# Mutating an antibody Fv against a Sen15 domain protein

The starting design is an antibody Fv that sits across a helix near the target's N-terminus and reaches the neighbouring loops. The target is a tRNA-splicing endonuclease subunit Sen15 domain-containing protein from Phaffomycetaceae, possibly just one domain of it.

Target sequence: MSALHQVKQNLLFYSLWTDVKEVPLKEETVLSGIPKNHLLGDDEEEGNQGGVPAPIKPEFVLPIMLGEQLTPSRLSTVFEQLHSPKRLVAGVVNDDGTVVYYIVHNGIAKPKKN

Starting design: VH: EVQLVQSGAEVKKPGASVKVSCKASGYTFNEGFVYWVRQAPGQGLEWIGEIDPDSGEKNFNEKFKSRATLTVDTSTSTAYLELSSLRSEDTAVYYCARLEKTDYWGQGTLVTVSS VL: DIQMTQSPSSLSASVGDRVTITCKASQNVNKYPAWFQQKPGKAPKGLIRSGSNLESGVPSRFSGSGSGTDFTLTISSLQPEDFATYYCQQMHGSIFTFGQGTKVEIK

In silico complex, binder last:
């Protein structure tokens, strides 16, 4: 069973994401969808919210089997094909079938300048 | 309104096959999995498997893997369960369902296997 | 494969009683089970998903709790329409497991 099937099922069944869709790329397929809740770090990226939460944004999810290599070249290619979002979520399927999610930032972002 | 409408009751002899249809409406068919669950008379719920209409990828309970076939026809938004080599123990109500965020179930299809 | 063991297999209670149904997982998967209600001759209907998240239209007298391997469905004040069989359900490693069911009869 593919990582795509397992991650898609996990997003829909446990994480309760909405609008989950397959996004075919040249060499692989990723997922897009809307998380149920803000992902870790969203409040920090939006700054101090003062009680007015920012809207939950669509995210991309890259399904990966444990032991599969997530090389910088592969990541760069995926980011480019998705039109260089600031980040994506890596969904890693472990040996026991559990899925663990990691936020992966686009590593080419320029530093802030004064 | 989301609806899953199943084909009618079937009576089969041991050794035959049965194919149950499940027509979906009121949602985008390929945005969620179609699950199949059965219930023998007086018994609990038993998961058979599921299919992703988008990729066609399937997953089965090992108990059924050798006898069950799951297919979809995306042009008609219809899923199918085919169960072969029927035995009397396969007498059950067969349900199709969406089980993600909000569950939706078909009305059930009674399959009776008797000699 | 994860096993889900429900208890009791049946119970009788009066309208207004507090009813609890337990579901024990054979291993801790750090996930709450779903809970389903099934009335005779009808398809199952989801009550609770992901811990205490009630499905749309489910009365607030239903609640889910528990952690680790031990989980509970509670009906705080049993109503006549709550006569049904209740199932817990877990998905782990893409394997779906239902508990064997608990039949609730109203005295």
């Amino acid at each position: 069973m593919s990582a795509l099937h397992q991650v898609k099922q996990n997003l829909l069944f446990y994480s309760l994401w909405t609008d989950v869709k397959e996004v075919p790329l040249k060499e692989e397929t990723v997922l897009s969808g809307i998380p149920k809740n803000h992902l870790l770090g969203d409040d920090e990226e939006e700054g101090n919210q003062g009680g007015v939460p920012a809207p939950i944004k669509p995210e991309f999810v890259l399904p990966i089997m444990l032991g599969e290599q997530l090389t910088p070249s592969r990541l760069s290619t995926v980011f480019e094909q998705l039109h260089s979002p600031k980040r994506l979520v890596a969904g890693v399927v472990n040996d026991d079938g559990t899925v663990v999610y990691y936020i992966v930032h686009n590593g080419i972002a320029k530093p802030k300048k004064n | 309104e989301v609806q899953l409408v199943q084909s009618g009751a079937e009576v089969k002899k041991p050794g035959a096959s049965v194919k149950v249809s499940c027509k979906a409406s009121g949602y985008t068919f390929n945005e969620g999995f179609v699950y199949w669950v059965r219930q023998a008379p007086g018994q609990g719920l038993e998961w058979i498997g599921e299919i992703d209409p988008d990729s066609g990828e399937k997953n089965f309970n090992e108990k059924f893997k050798s006898r069950a076939t799951l297919t979809v026809d995306t042009s008609t938004s219809t899923a199918y369960l085919e169960l072969s080599s029927l035995r009397s123990e396969d007498t059950a109500v067969y349900y199709c369902a969406r089980l993600e965020k909000t569950d939706y179930w078909g009305q059930g299809t009674l399959v009776t296997v008797s000699s | 494969d994860i096993q889900m063991t429900q208890s009791p297999s049946s119970l009788s209670a009066s309208v207004g009683d507090r009813v609890t149904i337990t579901c024990k997982a054979s291993q801790n998967v750090n996930k709450y089970p779903a809970w389903f209600q099934q009335k005779p001759g009808k398809a199952p209907k989801g009550l609770i998903r992901s811990g205490s998240n009630l499905e749309s239209g489910v009365p607030s007298r239903f609640s889910g709790s528990g952690s680790g391997t031990d989980f509970t469905l509670t009906i705080s004040s049993l109503q006549p329409e709550d006569f049904a069989t209740y199932y817990c359900q877990q998905m782990h490693g893409s394997i779906f497991t239902f508990g064997q069911g608990t039949k609730v009869e109203i005295k």

Every structure and outcome here is a model's prediction, not an experimental measurement. Binder residues carry HC (heavy chain) or LC (light chain), and unprefixed residues are the target's. Numbering is sequential along each chain.

HC F33 lies against H5, K8 and Q9, while HC D52 and HC D54 form salt bridges with K8. Further along the helix, HC L99, LC M91 and LC F96 gather around F13. Each trial mutates the current lead, the best design so far.

1. Q: What does LC S94G do in CDR-L3?
A: Predicted affinity is higher, and this becomes the current lead. Serine's packing on M1 and hydrogen bond to Q9 go, but LC G93 gains a backbone hydrogen bond with D96, LC H92 meets D96, and LC R49 meets F13. Glycine's flexibility may let the loop settle better.

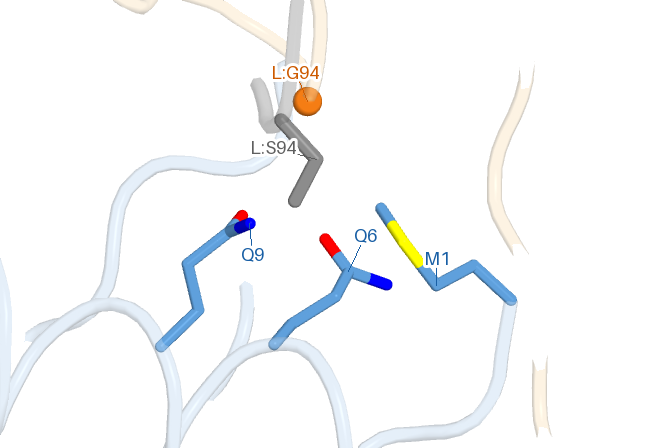
LC S94G near M1, Q6 and Q9, with the old side chain gray, the new orange and target residues blue. Only one of the repeated predictions is pictured each time, with dashes for its possible hydrogen bonds; the description keeps to bonds found in a majority of the models.

2. Q: How does HC E57T fare in CDR-H2?
A: It is strongly disfavored by the calculation. Glutamate hydrogen-bonds to both the backbone and side chain of S2, whereas threonine bonds only to H5. It is probably too short to reach S2.

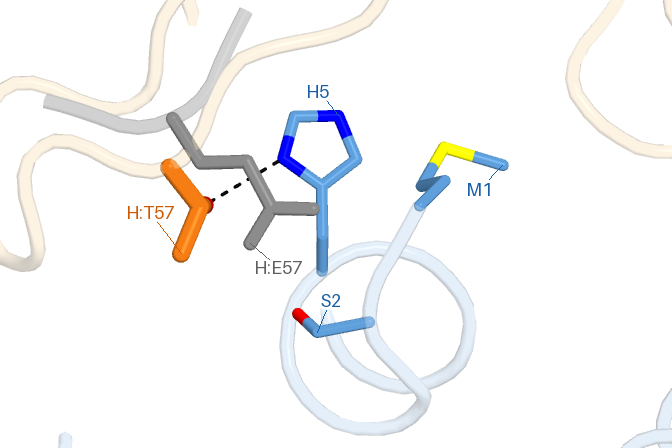
HC E57T near M1, S2 and H5.

3. Q: What about HC E50L + LC K31N + LC R49N + LC F96M?
A: Predicted affinity is far lower. Leucine cannot make HC E50's hydrogen bonds to H5 and Q9, and the other mutations replace partners of F13 and Y14. No reliable pose emerges, so the cause is uncertain.

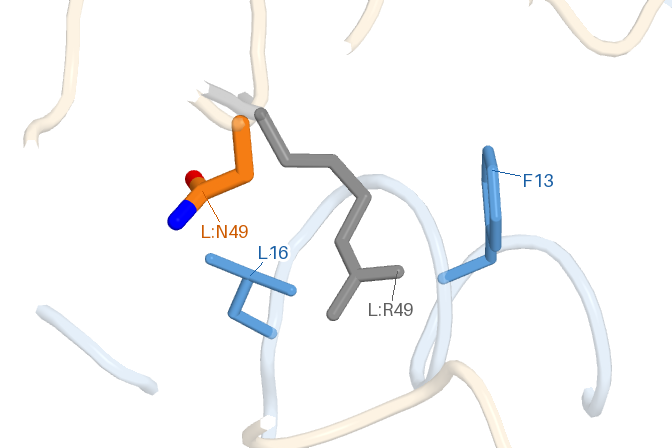
LC R49N near F13 and L16, overlaid on the earlier pose.

4. Q: What comes of HC F33Q + HC D52V + HC L99I + LC M91W?
A: The set is predicted to be very harmful, and its placement is uncertain. Valine cannot form the K8 salt bridge, and tryptophan may crowd the spot where methionine meets Q9, F13 and Y14.

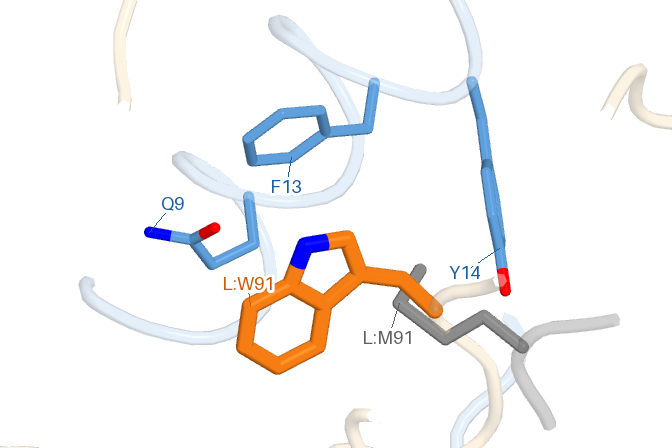
LC M91W beside Q9, F13 and Y14.

5. Q: How does HC D52Y + LC R49S + LC G93E + LC G94L compare?
A: The calculation strongly disfavors it and gives no dependable pose. HC D52's charge pairing with K8 is removed again, and replacing both CDR-L3 glycines may restrict the loop near D96.

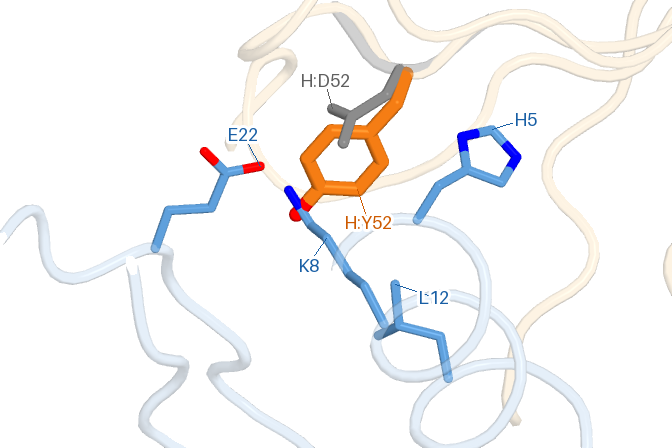
HC D52Y near H5, K8, L12 and E22, overlaid on the earlier pose.

6. Q: What happens with HC E31P + HC Y35N + LC G93R + LC F96L?
A: Predicted affinity is much lower. Proline adds contact with D19 and V20, and arginine bonds to the D95 backbone. However, the smaller HC N35 and LC L96 let go of the helix, and HC L99 leaves F13. Peripheral gains apparently cannot repay central losses.

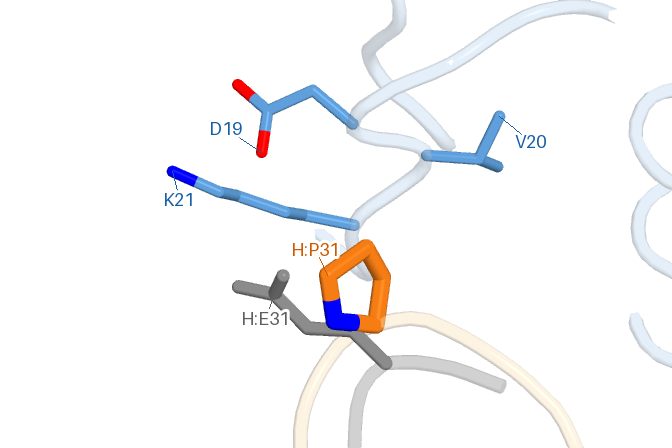
HC E31P beside D19, V20 and K21.

7. Q: And LC S50T + LC H92I + LC G94T + LC F96Y?
A: Together they are predicted to be very harmful, leaving no trustworthy pose. Tyrosine adds a hydroxyl where phenylalanine meets Q9 and F13, and the branched residues may strain their loops, but no mutation is isolated.

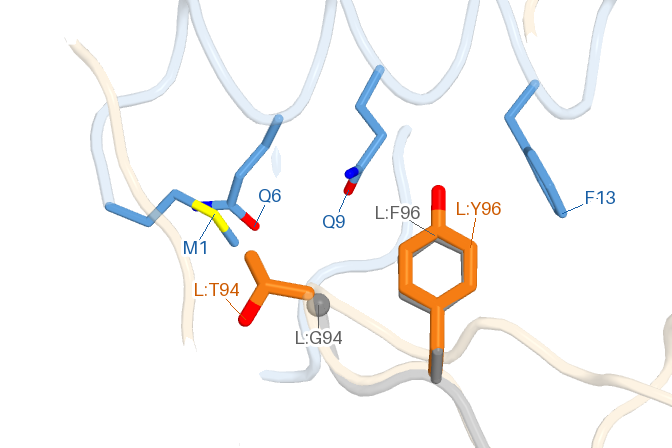
LC F96Y + LC G94T near M1, Q6, Q9 and F13, overlaid on the earlier pose.

8. Q: What is the effect of HC E50T + HC L99F + HC K101E + LC F96L?
A: This combination is heavily disfavored, and the calculation cannot place it reliably. Threonine may fall short of glutamate's partners H5 and Q9, while the hydrophobic swaps could misshape the pocket for F13.

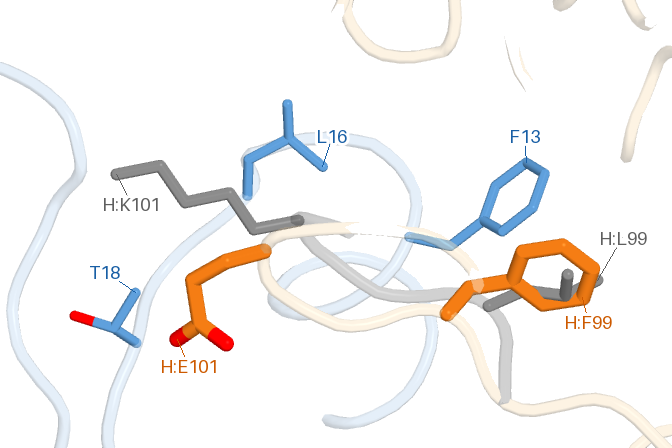
HC L99F + HC K101E near F13, L16 and T18, overlaid on the earlier pose.

9. Q: How does HC E31R + HC Y35N + HC S55A + LC N53G turn out?
A: Predicted affinity is far lower. Arginine gains a salt bridge with D19 but sits near the positive K21. As in trial 6, HC Y35's bond to Q9 and HC L99's contact with F13 disappear, suggesting that the tyrosine supports this region.

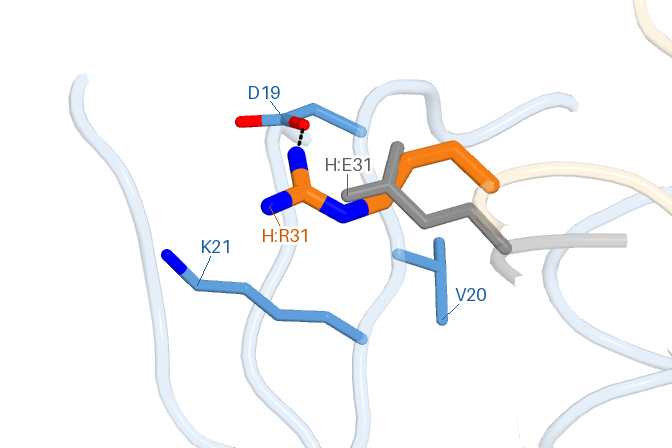
HC E31R beside D19, V20 and K21.

10. Q: What follows from HC D54E + HC E100P + LC K31Y + LC R49Q?
A: The set is predicted to be harmless but no better, so it is not kept. HC E54 retains the K8 salt bridge, proline still touches L12, and tyrosine still covers Y14. New hydrogen bonds, including those to N10 and the F13 backbone, may offset those lost by HC Y35 and LC G93.

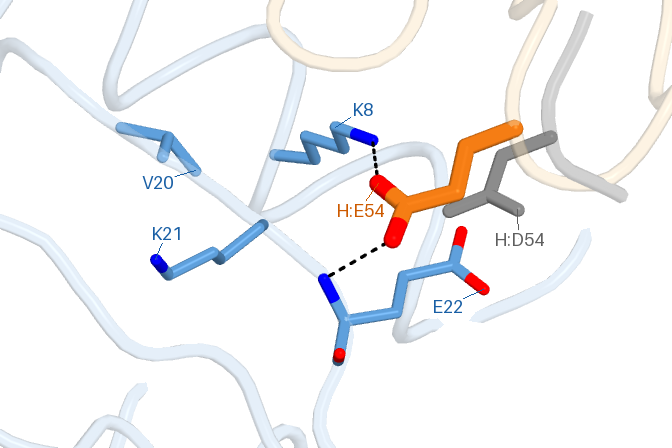
HC D54E near K8, V20, K21 and E22.

11. Q: What does HC F33Y do in CDR-H1?
A: Predicted affinity is much lower, with no reliable pose. Only a hydroxyl is added, so the space against H5, K8 and Q9 probably cannot accommodate a longer ring system with a polar tip.

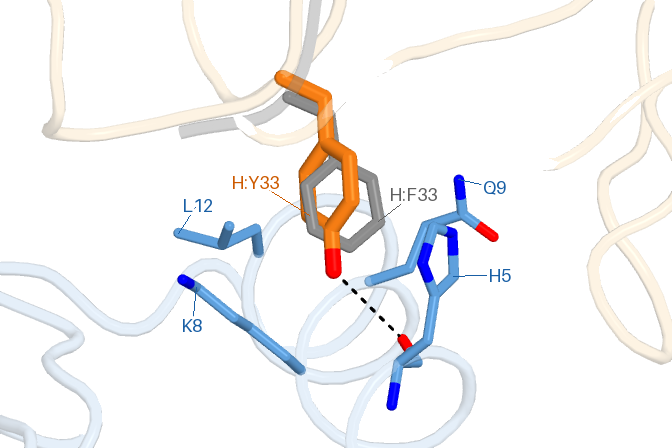
HC F33Y beside H5, K8, Q9 and L12.

12. Q: What does HC F33I do at the same position?
A: Predicted affinity is about unchanged, and the current lead stays. Isoleucine keeps K8 and Q9 and trades H5 for L12, while HC D54 loses its salt bridge. An aromatic ring seems unnecessary here.

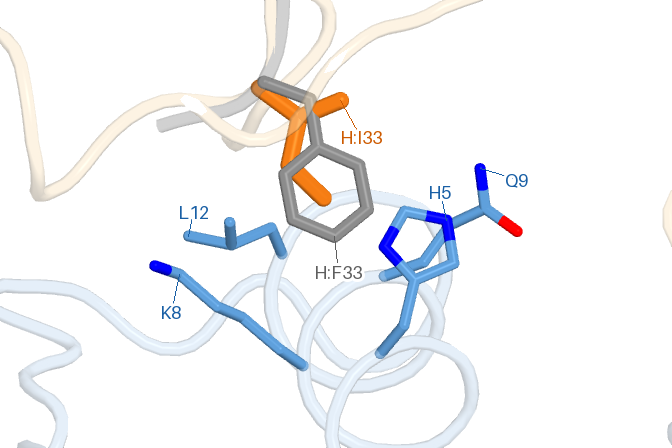
HC F33I beside H5, K8, Q9 and L12.

13. Q: How about HC Y35H + HC K58L + HC N59W + HC L99Y?
A: The calculation strongly disfavors it. Tryptophan preserves the M1 contact, but histidine loses the bond to Q9 and HC Y99 loses F13. A looser hold on the helix is a plausible cause.

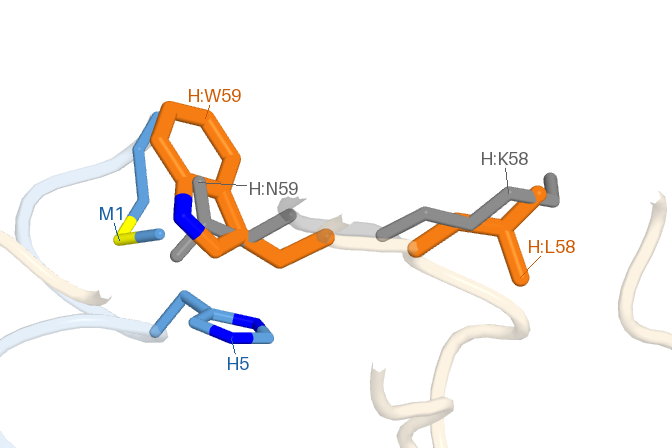
HC N59W + HC K58L near M1 and H5.

14. Q: What happens with HC E31T + HC F33L + HC K101R + LC N30H?
A: The set is predicted to be helpful and becomes the current lead. Threonine removes a negative charge near D19, rests against it and forms a backbone hydrogen bond with V20. Leucine keeps phenylalanine's partners. Where lysine only grazes the target, arginine bonds to the L16 backbone and lies against L16 and K36. LC H30 makes no lasting contact. The HC D54 salt bridge and LC G93 bond are lost, and no single mutation can be credited.

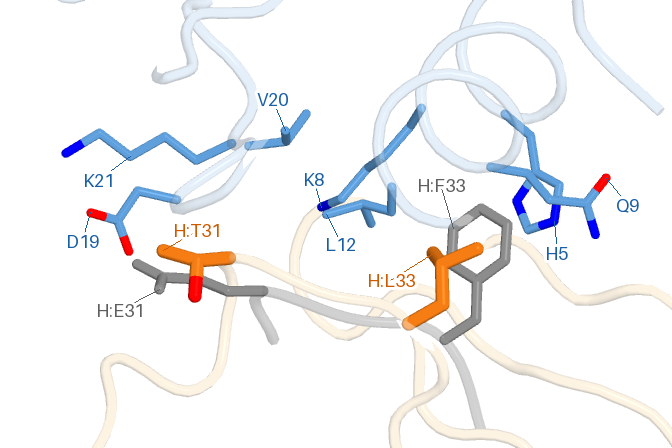
HC F33L + HC E31T near H5, K8, Q9, D19, V20 and K21.

15. Q: How does HC E50R + HC D54A + LC R49S + LC M91I fare?
A: Predicted affinity is far lower, and the pose is unresolved. Arginine reverses the charge beside H5 and Q9, and branched isoleucine may fit F13 and Y14 less well than flexible methionine.

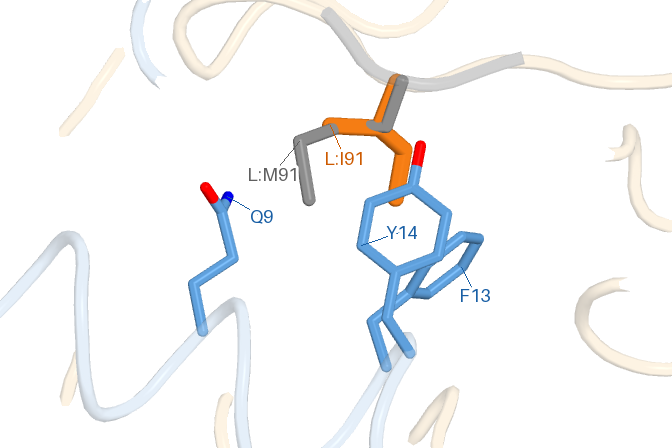
LC M91I near Q9, F13 and Y14, overlaid on the earlier pose.

16. Q: What comes of HC G32R + HC L33A + HC E57M + LC F96I?
A: These are predicted to be very harmful together. Alanine no longer reaches the helix, isoleucine only brushes F13, and methionine loses the hydrogen bonds to S2, echoing trial 2.

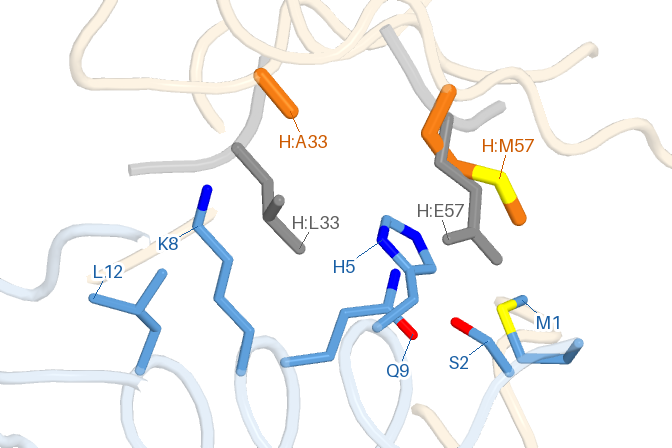
HC E57M + HC L33A near S2, H5, K8 and Q9.

17. Q: What about HC N30H + HC Y35G + LC S50R + LC H92N?
A: The set is strongly disfavored by the calculation. Hydrogen bonds from the HC N30 backbone to K8 and from LC S50 to the Y14 backbone vanish, although LC N92 gains one to D96. Replacing tyrosine with glycine may also leave a cavity.

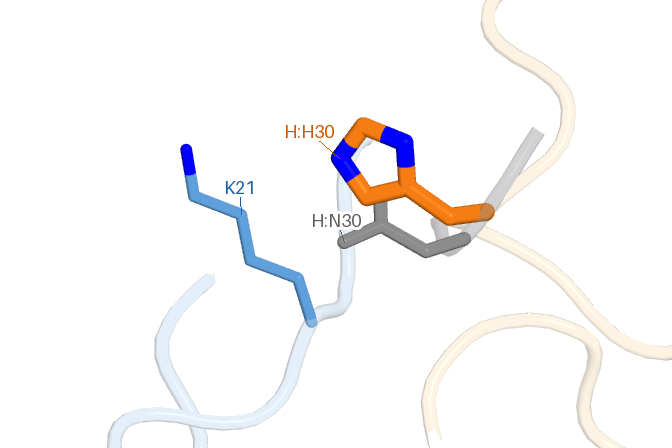
HC N30H near K21.

The best design overall comes from trial 14 and carries HC E31T + HC F33L + HC K101R + LC N30H + LC S94G. Its predicted affinity is far higher than the starting design's, and its interface is modelled with confidence.

Final design: VH: EVQLVQSGAEVKKPGASVKVSCKASGYTFNTGLVYWVRQAPGQGLEWIGEIDPDSGEKNFNEKFKSRATLTVDTSTSTAYLELSSLRSEDTAVYYCARLERTDYWGQGTLVTVSS VL: DIQMTQSPSSLSASVGDRVTITCKASQNVHKYPAWFQQKPGKAPKGLIRSGSNLESGVPSRFSGSGSGTDFTLTISSLQPEDFATYYCQQMHGGIFTFGQGTKVEIK

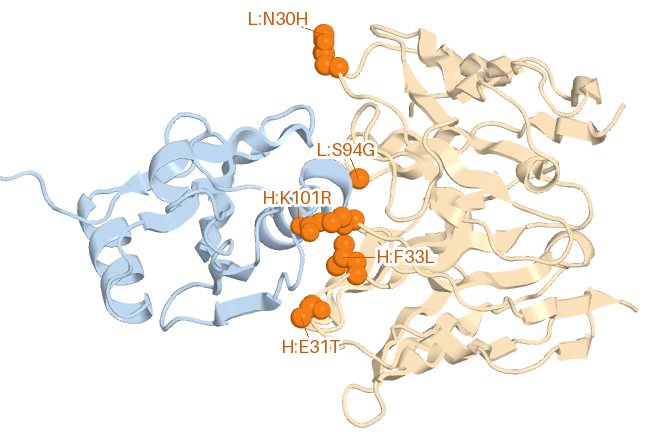
The final complex, with the target pale blue, the binder pale orange and side chains that differ from the start as orange spheres.

For this target, the predictions favor a close fit around the helix. F13 is enclosed by hydrophobic HC L99, LC M91 and LC F96, and HC position 33 suits a substantial nonpolar side chain such as phenylalanine, isoleucine or leucine. The polar stretch is met by acidic residues: HC E50 for H5 and Q9, HC D52 for K8, and the long HC E57 for S2. Around the edge, glycine is favored at LC position 94, while HC T31 and HC R101 are favored as part of a group.

The calculations argue against tyrosine at HC position 33 and against shortening HC E57 to threonine. Every set replacing HC Y35, HC E50, HC D52, HC L99, LC M91 or LC F96 is also strongly disfavored, though none of these is tested alone. New peripheral contacts appear worthwhile only while the hold on Q9 and F13 survives.